Interviewer: The target is a bacterial protein-tyrosine-phosphatase.

Target sequence: MDVKHIKILFICSRNKWRSLTAEKIFHGFNGYEVRSAGTEENARIKVTSGHIGWADIIFVMEKKHNRRLKTKFGSQIYTKKIICLDIPDDYRFMDIELIEILKSRLSEYIDVPE

Starting minibinder: GPEEEAAKLYHRLRLQVVFFGRVVARLVLKMKEPGVSPEERASYIRRIRRAQRAMRKAIEAARASGLDPSELEAIFDRLDAEFRRLL

Predicted starting complex, target first:
């Protein structure tokens, strides 16, 4: 009946490299709606309760991001599916290693571009 | 059922081998570029070996689960042979 339409939020600290790369990889792919944001005050786009409410599933790059989300958003977060990818802050935007690591780790949870 | 679950596991493990294999292939090409400094070369080698460990992990997971790892091993072995020729 209806087209499956999953809303995916990618989170890292500054939303400059890891989460933004993830958003770029999945833009226009498989009918997913994708957004990204950061946990730090100086992030490119800072995560809001609007992002949390919008998302069907949240992928964070490190365990500290999960903790920051839980601290800031409380009960709103505890109802959300949050998965930590364990990707360190070692990569620049669209780094080929980052792209392949993201695809490999995300493939357990969602379809990924080949 | 169990056959469907095995196929899903194999597909996921194969993607890990293929994706990290692309990392190995790209870094091997970077090692061949002119003007690579000793520091850059050492960095490429470390990153290749890290990607190879991720590939081996998927291959061993396939074997431990009773899945035939031979296609995955062939991918690894071909790329490893190219890498070793540069050492």
């Amino acid at each position: 009946m209806d087209v499956k339409h999953i809303k995916i939020l990618f989170i890292c600290s500054r939303n400059k490299w890891r989460s933004l790369t993830a958003e770029k990889i999945f833009h226009g792919f498989n009918g997913y709606e994708v957004r990204s944001a950061g946990t730090e005050e100086n992030a490119r786009i800072k995560v809001t309760s609007g992002h949390i409410g919008w998302a069907d599933i949240i992928f964070v790059m490190e365990k500290k991001h999960n903790r920051r989300l839980k601290t800031k958003f409380g009960s709103q977060i505890y109802t959300k599916k949050i998965i930590c990818l364990d990707i360190p802050d070692d990569y620049r935007f669209m780094d080929i290693e980052l792209i392949e690591i993201l695809k490999s780790r995300l493939s357990e949870y969602i379809d990924v571009p080949e | 059922g169990p056959e469907e679950e095995a196929a899903k596991l194999y597909h996921r493990l194969r993607l890990q081998v293929v994706f990290f294999g692309r990392v190995v292939a790209r870094l091997v090409l970077k090692m061949k570029e002119p003007g690579v400094s000793p520091e850059e070369r050492a960095s490429y080698i470390r990153r290749i070996r890290r990607a190879q460990r991720a590939m081996r992990k998927a291959i061993e997971a396939a074997r431990a689960s009773g899945l035939d790892p031979s296609e995955l091993e062939a991918i690894f072995d071909r790329l490893d042979a190219e890498f070793r020729r540069l050492l």

Designer: Every structure here is predicted, and every binding outcome is inferred from those models rather than measured.

Interviewer: What do G1S, L15Q and Q16M do to the binder?

Designer: They are predicted to diminish binding. Originally, L15 in helix 1 rests against target E114, Q16 grazes target S104, and loop residue G1 has no stable contact. The mutant cannot be placed reliably, so the cause is unclear.

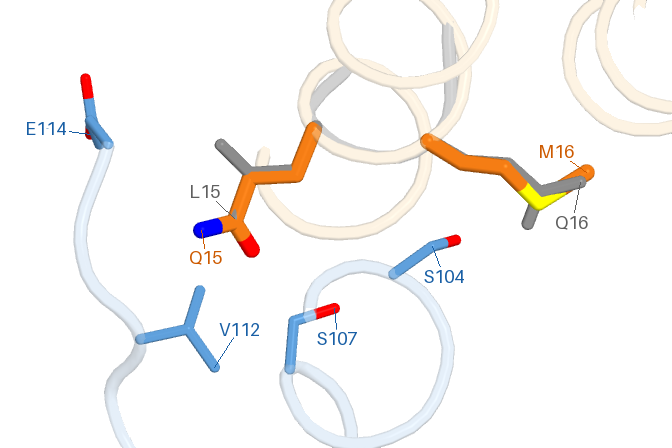
L15Q and Q16M overlaid on the earlier pose near target S104 and E114, with old side chains gray, new ones orange and target residues blue. Here and below, any dashes link polar atoms that lie close in one sampled model; the description keeps to bonds found in a majority of the models.

Interviewer: And F20L, R26G and R47V?

Designer: That set is computed to be unfavorable. F20 lay against target I101 and S104, R26 against target I96, and R47, in helix 2, formed a salt bridge with target E97. Valine cannot pair charges, which may contribute, but the new pose is uncertain.

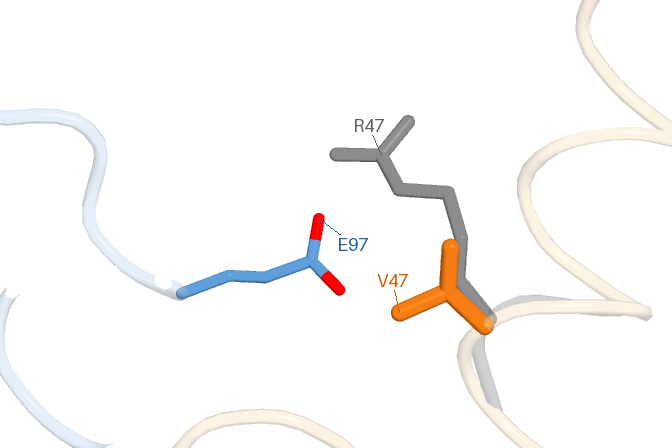
R47V overlaid on the earlier pose beside target E97.

Interviewer: What about L15Y with R50K?

Designer: Predicted binding diminishes. L15 touched target E114, and R50 also bridged to target E97. Lysine keeps the charge with less reach, but no dependable pose shows whether that matters.

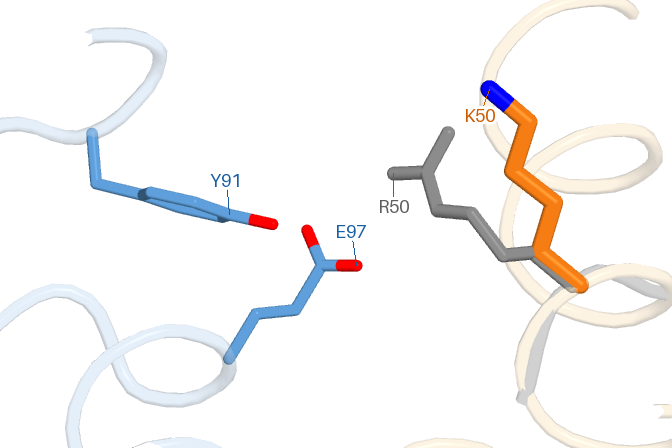
R50K on the earlier pose, near target Y91 and E97.

Interviewer: L15Q with D77N?

Designer: This pair is computed to be unfavorable. It puts a polar amide near target E114 and removes a helix 3 charge that had no regular target partner. The model settles on no clear arrangement.

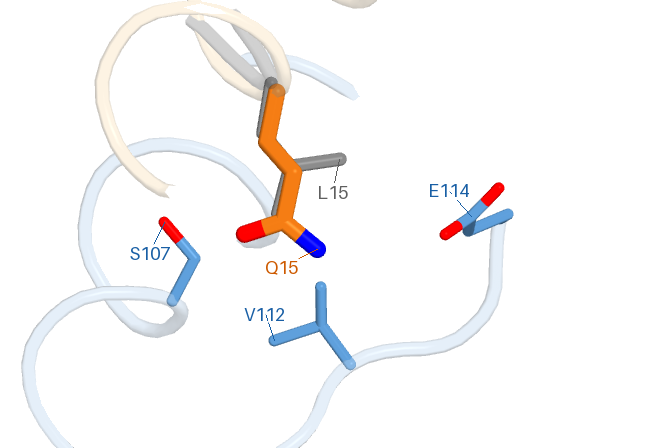
L15Q on the earlier pose, near target S107, V112 and E114.

Interviewer: And just L15Q and Q16M?

Designer: They are predicted to diminish binding. Their positions faced target E114 and S104, and placement is again unreliable, so the first mutant's setback does not require G1S.

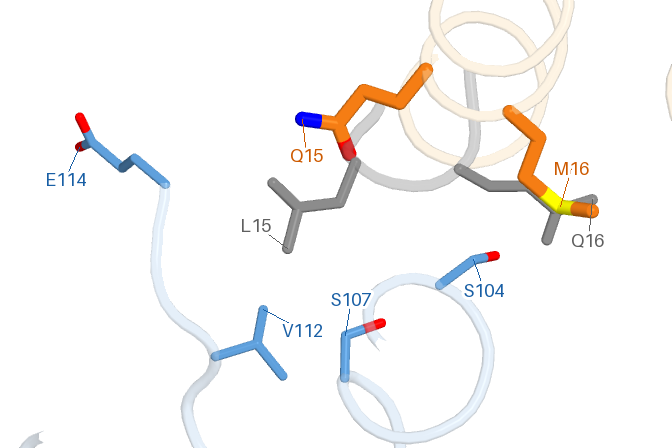
Q16M and L15Q near target S104, S107, V112 and E114.

Interviewer: How do L15N, F19S and F20D fare?

Designer: Unfavorably, by the computation. F19 nestled against target K103, S104 and V112, with L15 and F20 nearby. Making all three polar plausibly removes too much packing, though no trustworthy pose confirms it.

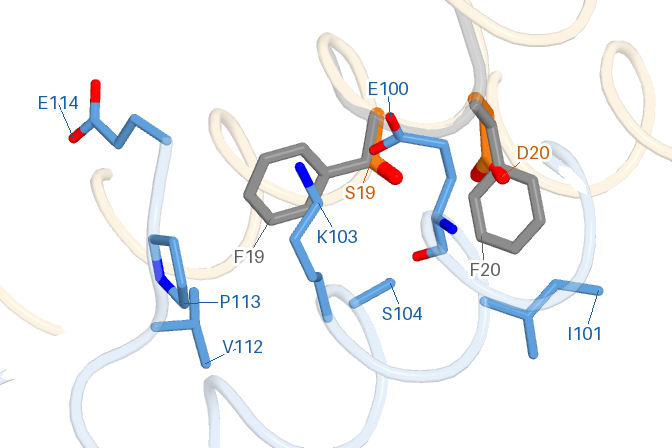
F19S and F20D on the earlier pose, near target I101, K103, S104 and V112.

Interviewer: L15H, F19V and R47Y?

Designer: Binding is predicted to diminish. Valine has less reach than the F19 ring, and tyrosine lacks the charge that paired with target E97. With the complex unresolved, neither can be singled out.

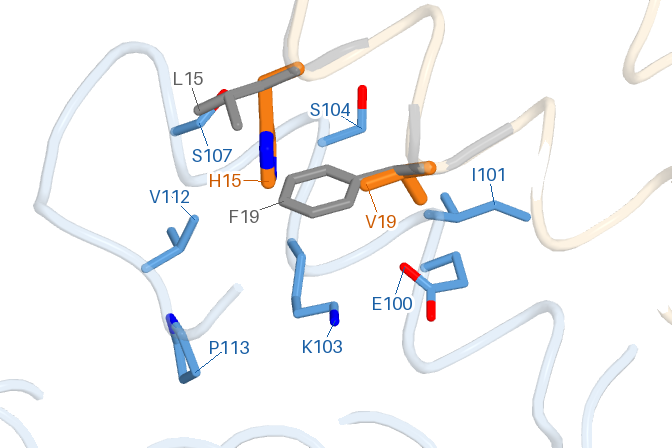
F19V and L15H on the earlier pose, near target K103, S104 and V112.

Interviewer: F19G with F20D?

Designer: This mutant is computed to be unfavorable, so the starting design remains the current lead. Both rings that covered the target helix around S104 are gone, and no convincing pose emerges.

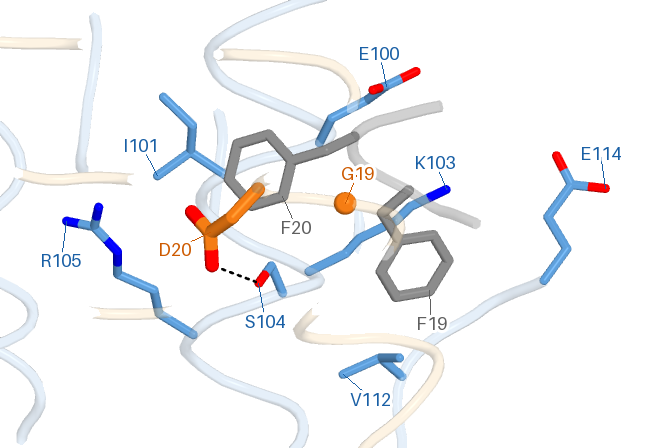
F19G and F20D near target I101, K103, S104 and R105.

Interviewer: E5A with F20D?

Designer: That is predicted to boost binding greatly, and it becomes the current lead. Position 5 has no lasting contact either way. D20 trades packing against target I101 and S104 for a hydrogen bond to that serine, whose hydroxyl suits a carboxylate. This is the likelier contributor, although it isn't isolated. The earlier F20D mutants also lost F19, which suggests that ring needs to stay.

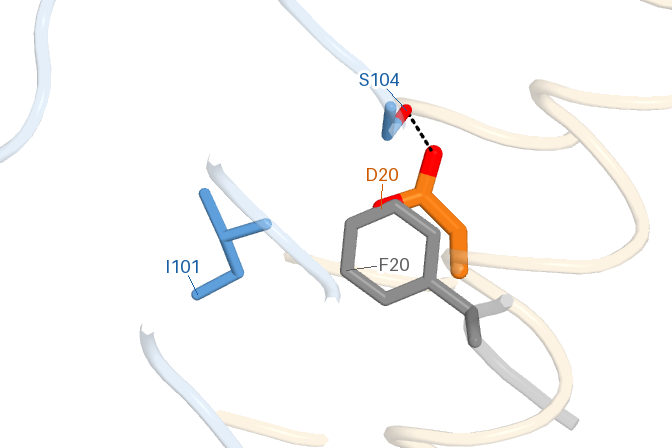
F20D beside target I101 and S104.

Interviewer: From there, what do R12K, F19L and R47K do?

Designer: They are computed to be strongly unfavorable. K12 only skims target S107 and E108, where arginine packed. L19 loses target V112 and E114 while gaining E100, and K47 leaves target E97 for D90 and Y91. The binder shifts and its R22 loses a salt bridge to target E100. New bridges elsewhere apparently don't compensate.

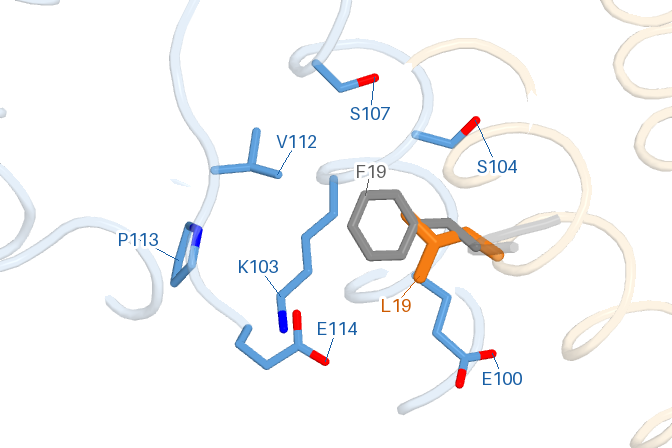
F19L among target E100, K103, S104 and V112.

Interviewer: V23A, R47K and R50V?

Designer: Predicted binding diminishes sharply. V23 and R47 both engaged target E97, through packing and charge respectively, while R50 brushed the target loop around P88. Shorter side chains may loosen that hold, but the mutant's placement is uncertain.

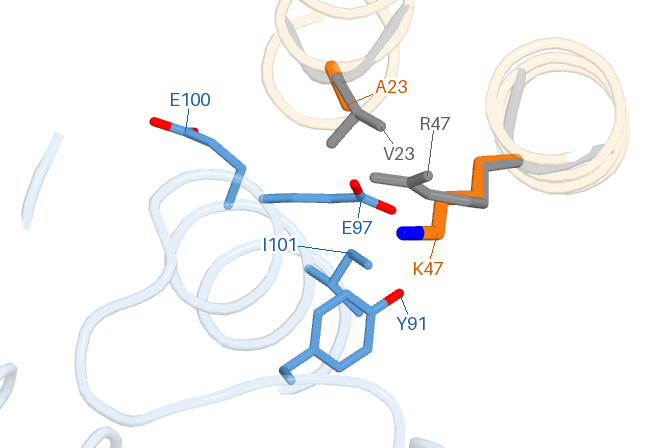
V23A and R47K on the earlier pose, near target Y91, E97 and E100.

Interviewer: What happens with Q16S and R26E?

Designer: The computed effect is very unfavorable. Q16 lightly touched target S104, S107 and E108, and R26 leaned on target I96. Glutamate might be repelled by nearby target E97 and E100, though there is no reliable pose to check.

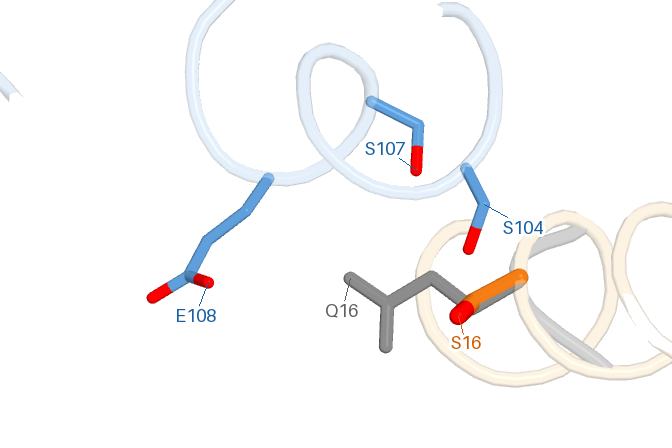
Q16S on the earlier pose, near target S104, S107 and E108.

Interviewer: And Q16M with R85A?

Designer: These are predicted to boost binding, and both carry forward. M16 packs against target E108 and makes a backbone hydrogen bond with target S104. Its flexible, nonpolar side chain probably suits the glutamate's carbon stem. Binder R12 moves from target E108 to a salt bridge with D111, while binder R50 gains packing on target P88 and a bridge to E97. Position 85 forms no persistent contact, but its share can't be separated.

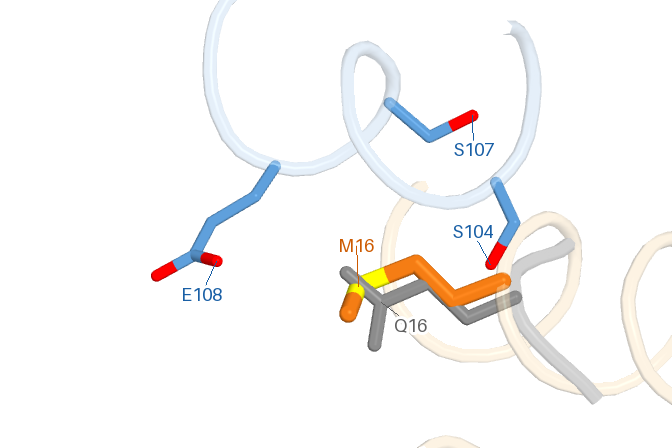
Q16M beside target S104, S107 and E108.

Interviewer: R47K with K57Q?

Designer: That pair is predicted to diminish binding greatly. The binder adopts a different pose, with K47 pairing with target E108 where arginine paired with E97. Position 57 has no stable contact before or after, so I infer that positive charge alone is insufficient at 47. Arginine's longer reach and forked tip may matter.

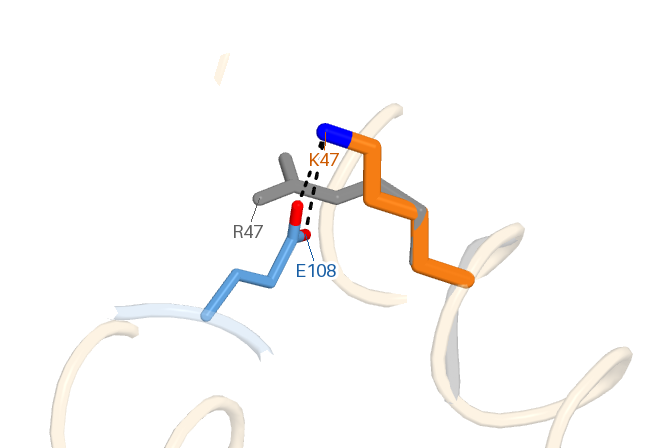
R47K near target E108, with the old binder laid onto the new pose.

Interviewer: What about L9R, L15Q and M55Q?

Designer: The combination is computed to be favorable and becomes the current lead. Q15 only grazes target S107, V112 and E114, giving up leucine's packing, and positions 9 and 55 have no steady partners. Elsewhere, D20 gains a salt bridge to target R105 and R12 meets target I110, while R50 loses its bridge to target E97. The benefit may be indirect. The mutated residues' own contacts don't explain it, and L15Q also appeared in unfavorable mutants.

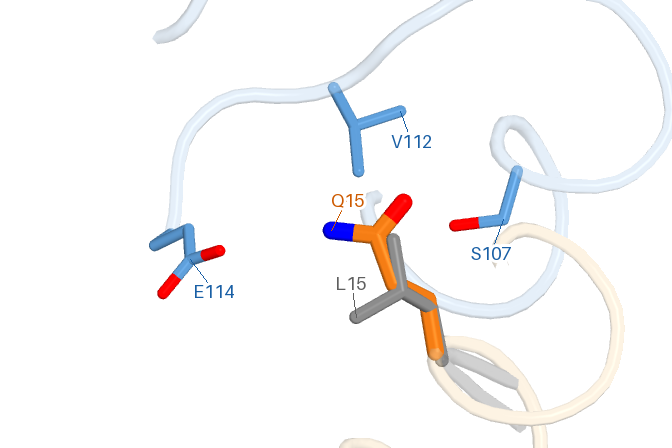
L15Q beside target S107, V112 and E114.

Interviewer: A5E with F19S?

Designer: Binding is predicted to diminish steeply. A5E restores the original residue at a position without regular contacts. F19 spanned target E100, K103, S104 and V112, a surface too broad for serine. That is the likelier cause, although the mutant has no well-defined pose.

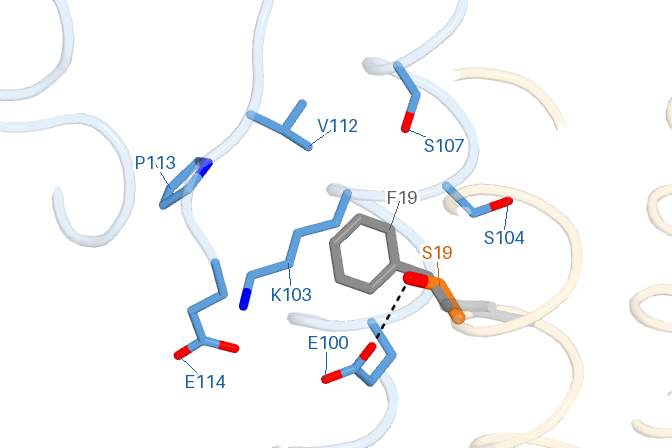
F19S among target E100, K103, S104 and V112.

Interviewer: Q15H with R50F?

Designer: This is computed to be unfavorable. H15 turns a light touch into a hydrogen bond with target E114. F50 packs against target R105, removing a close approach of like charges, but gives up arginine's packing on target P88 and hydrogen bond to Y91. Binder F19 also loses target E100. Those losses seem to outweigh the gains.

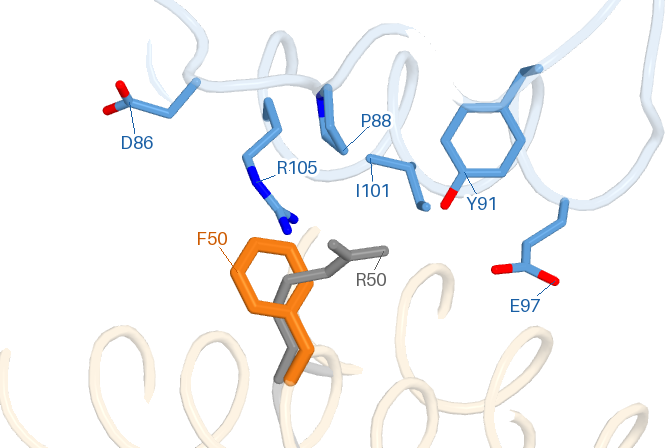
R50F near target P88, Y91, E97 and R105.

Interviewer: Which design is best overall?

Designer: The one carrying E5A, L9R, L15Q, Q16M, F20D, M55Q and R85A. Together they are predicted to boost binding greatly over the start, and the interface is modelled with confidence.

Final sequence: GPEEAAAKRYHRLRQMVVFDGRVVARLVLKMKEPGVSPEERASYIRRIRRAQRAQRKAIEAARASGLDPSELEAIFDRLDAEFRALL

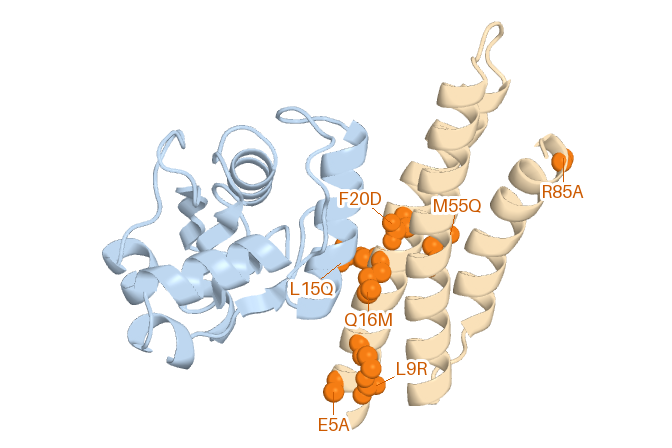
The final complex, with the target pale blue, the binder pale orange and side chains that differ from the start as orange spheres.

Interviewer: So what does this target want from a binder?

Designer: The predictions favor a helix 1 that combines packing with well-placed charges. They prefer a large ring at 19, against target E100, K103, S104 and V112. Beside it, aspartate at 20 reaches target S104 and R105, and methionine at 16 lies along target E108. Valine at 23 adds nonpolar contact with target E97 and E100.

Around that center they favor arginines. Binder R12, R22 and R47 pair with target D111, E100 and E97 respectively, R26 rests on target I96, and R50 meets target P88 and Y91.

They argue against shrinking F19 or replacing R47, even with lysine, and more tentatively against replacing R26 or R50. Because every mutant combines mutations, each preference for a single position remains an inference.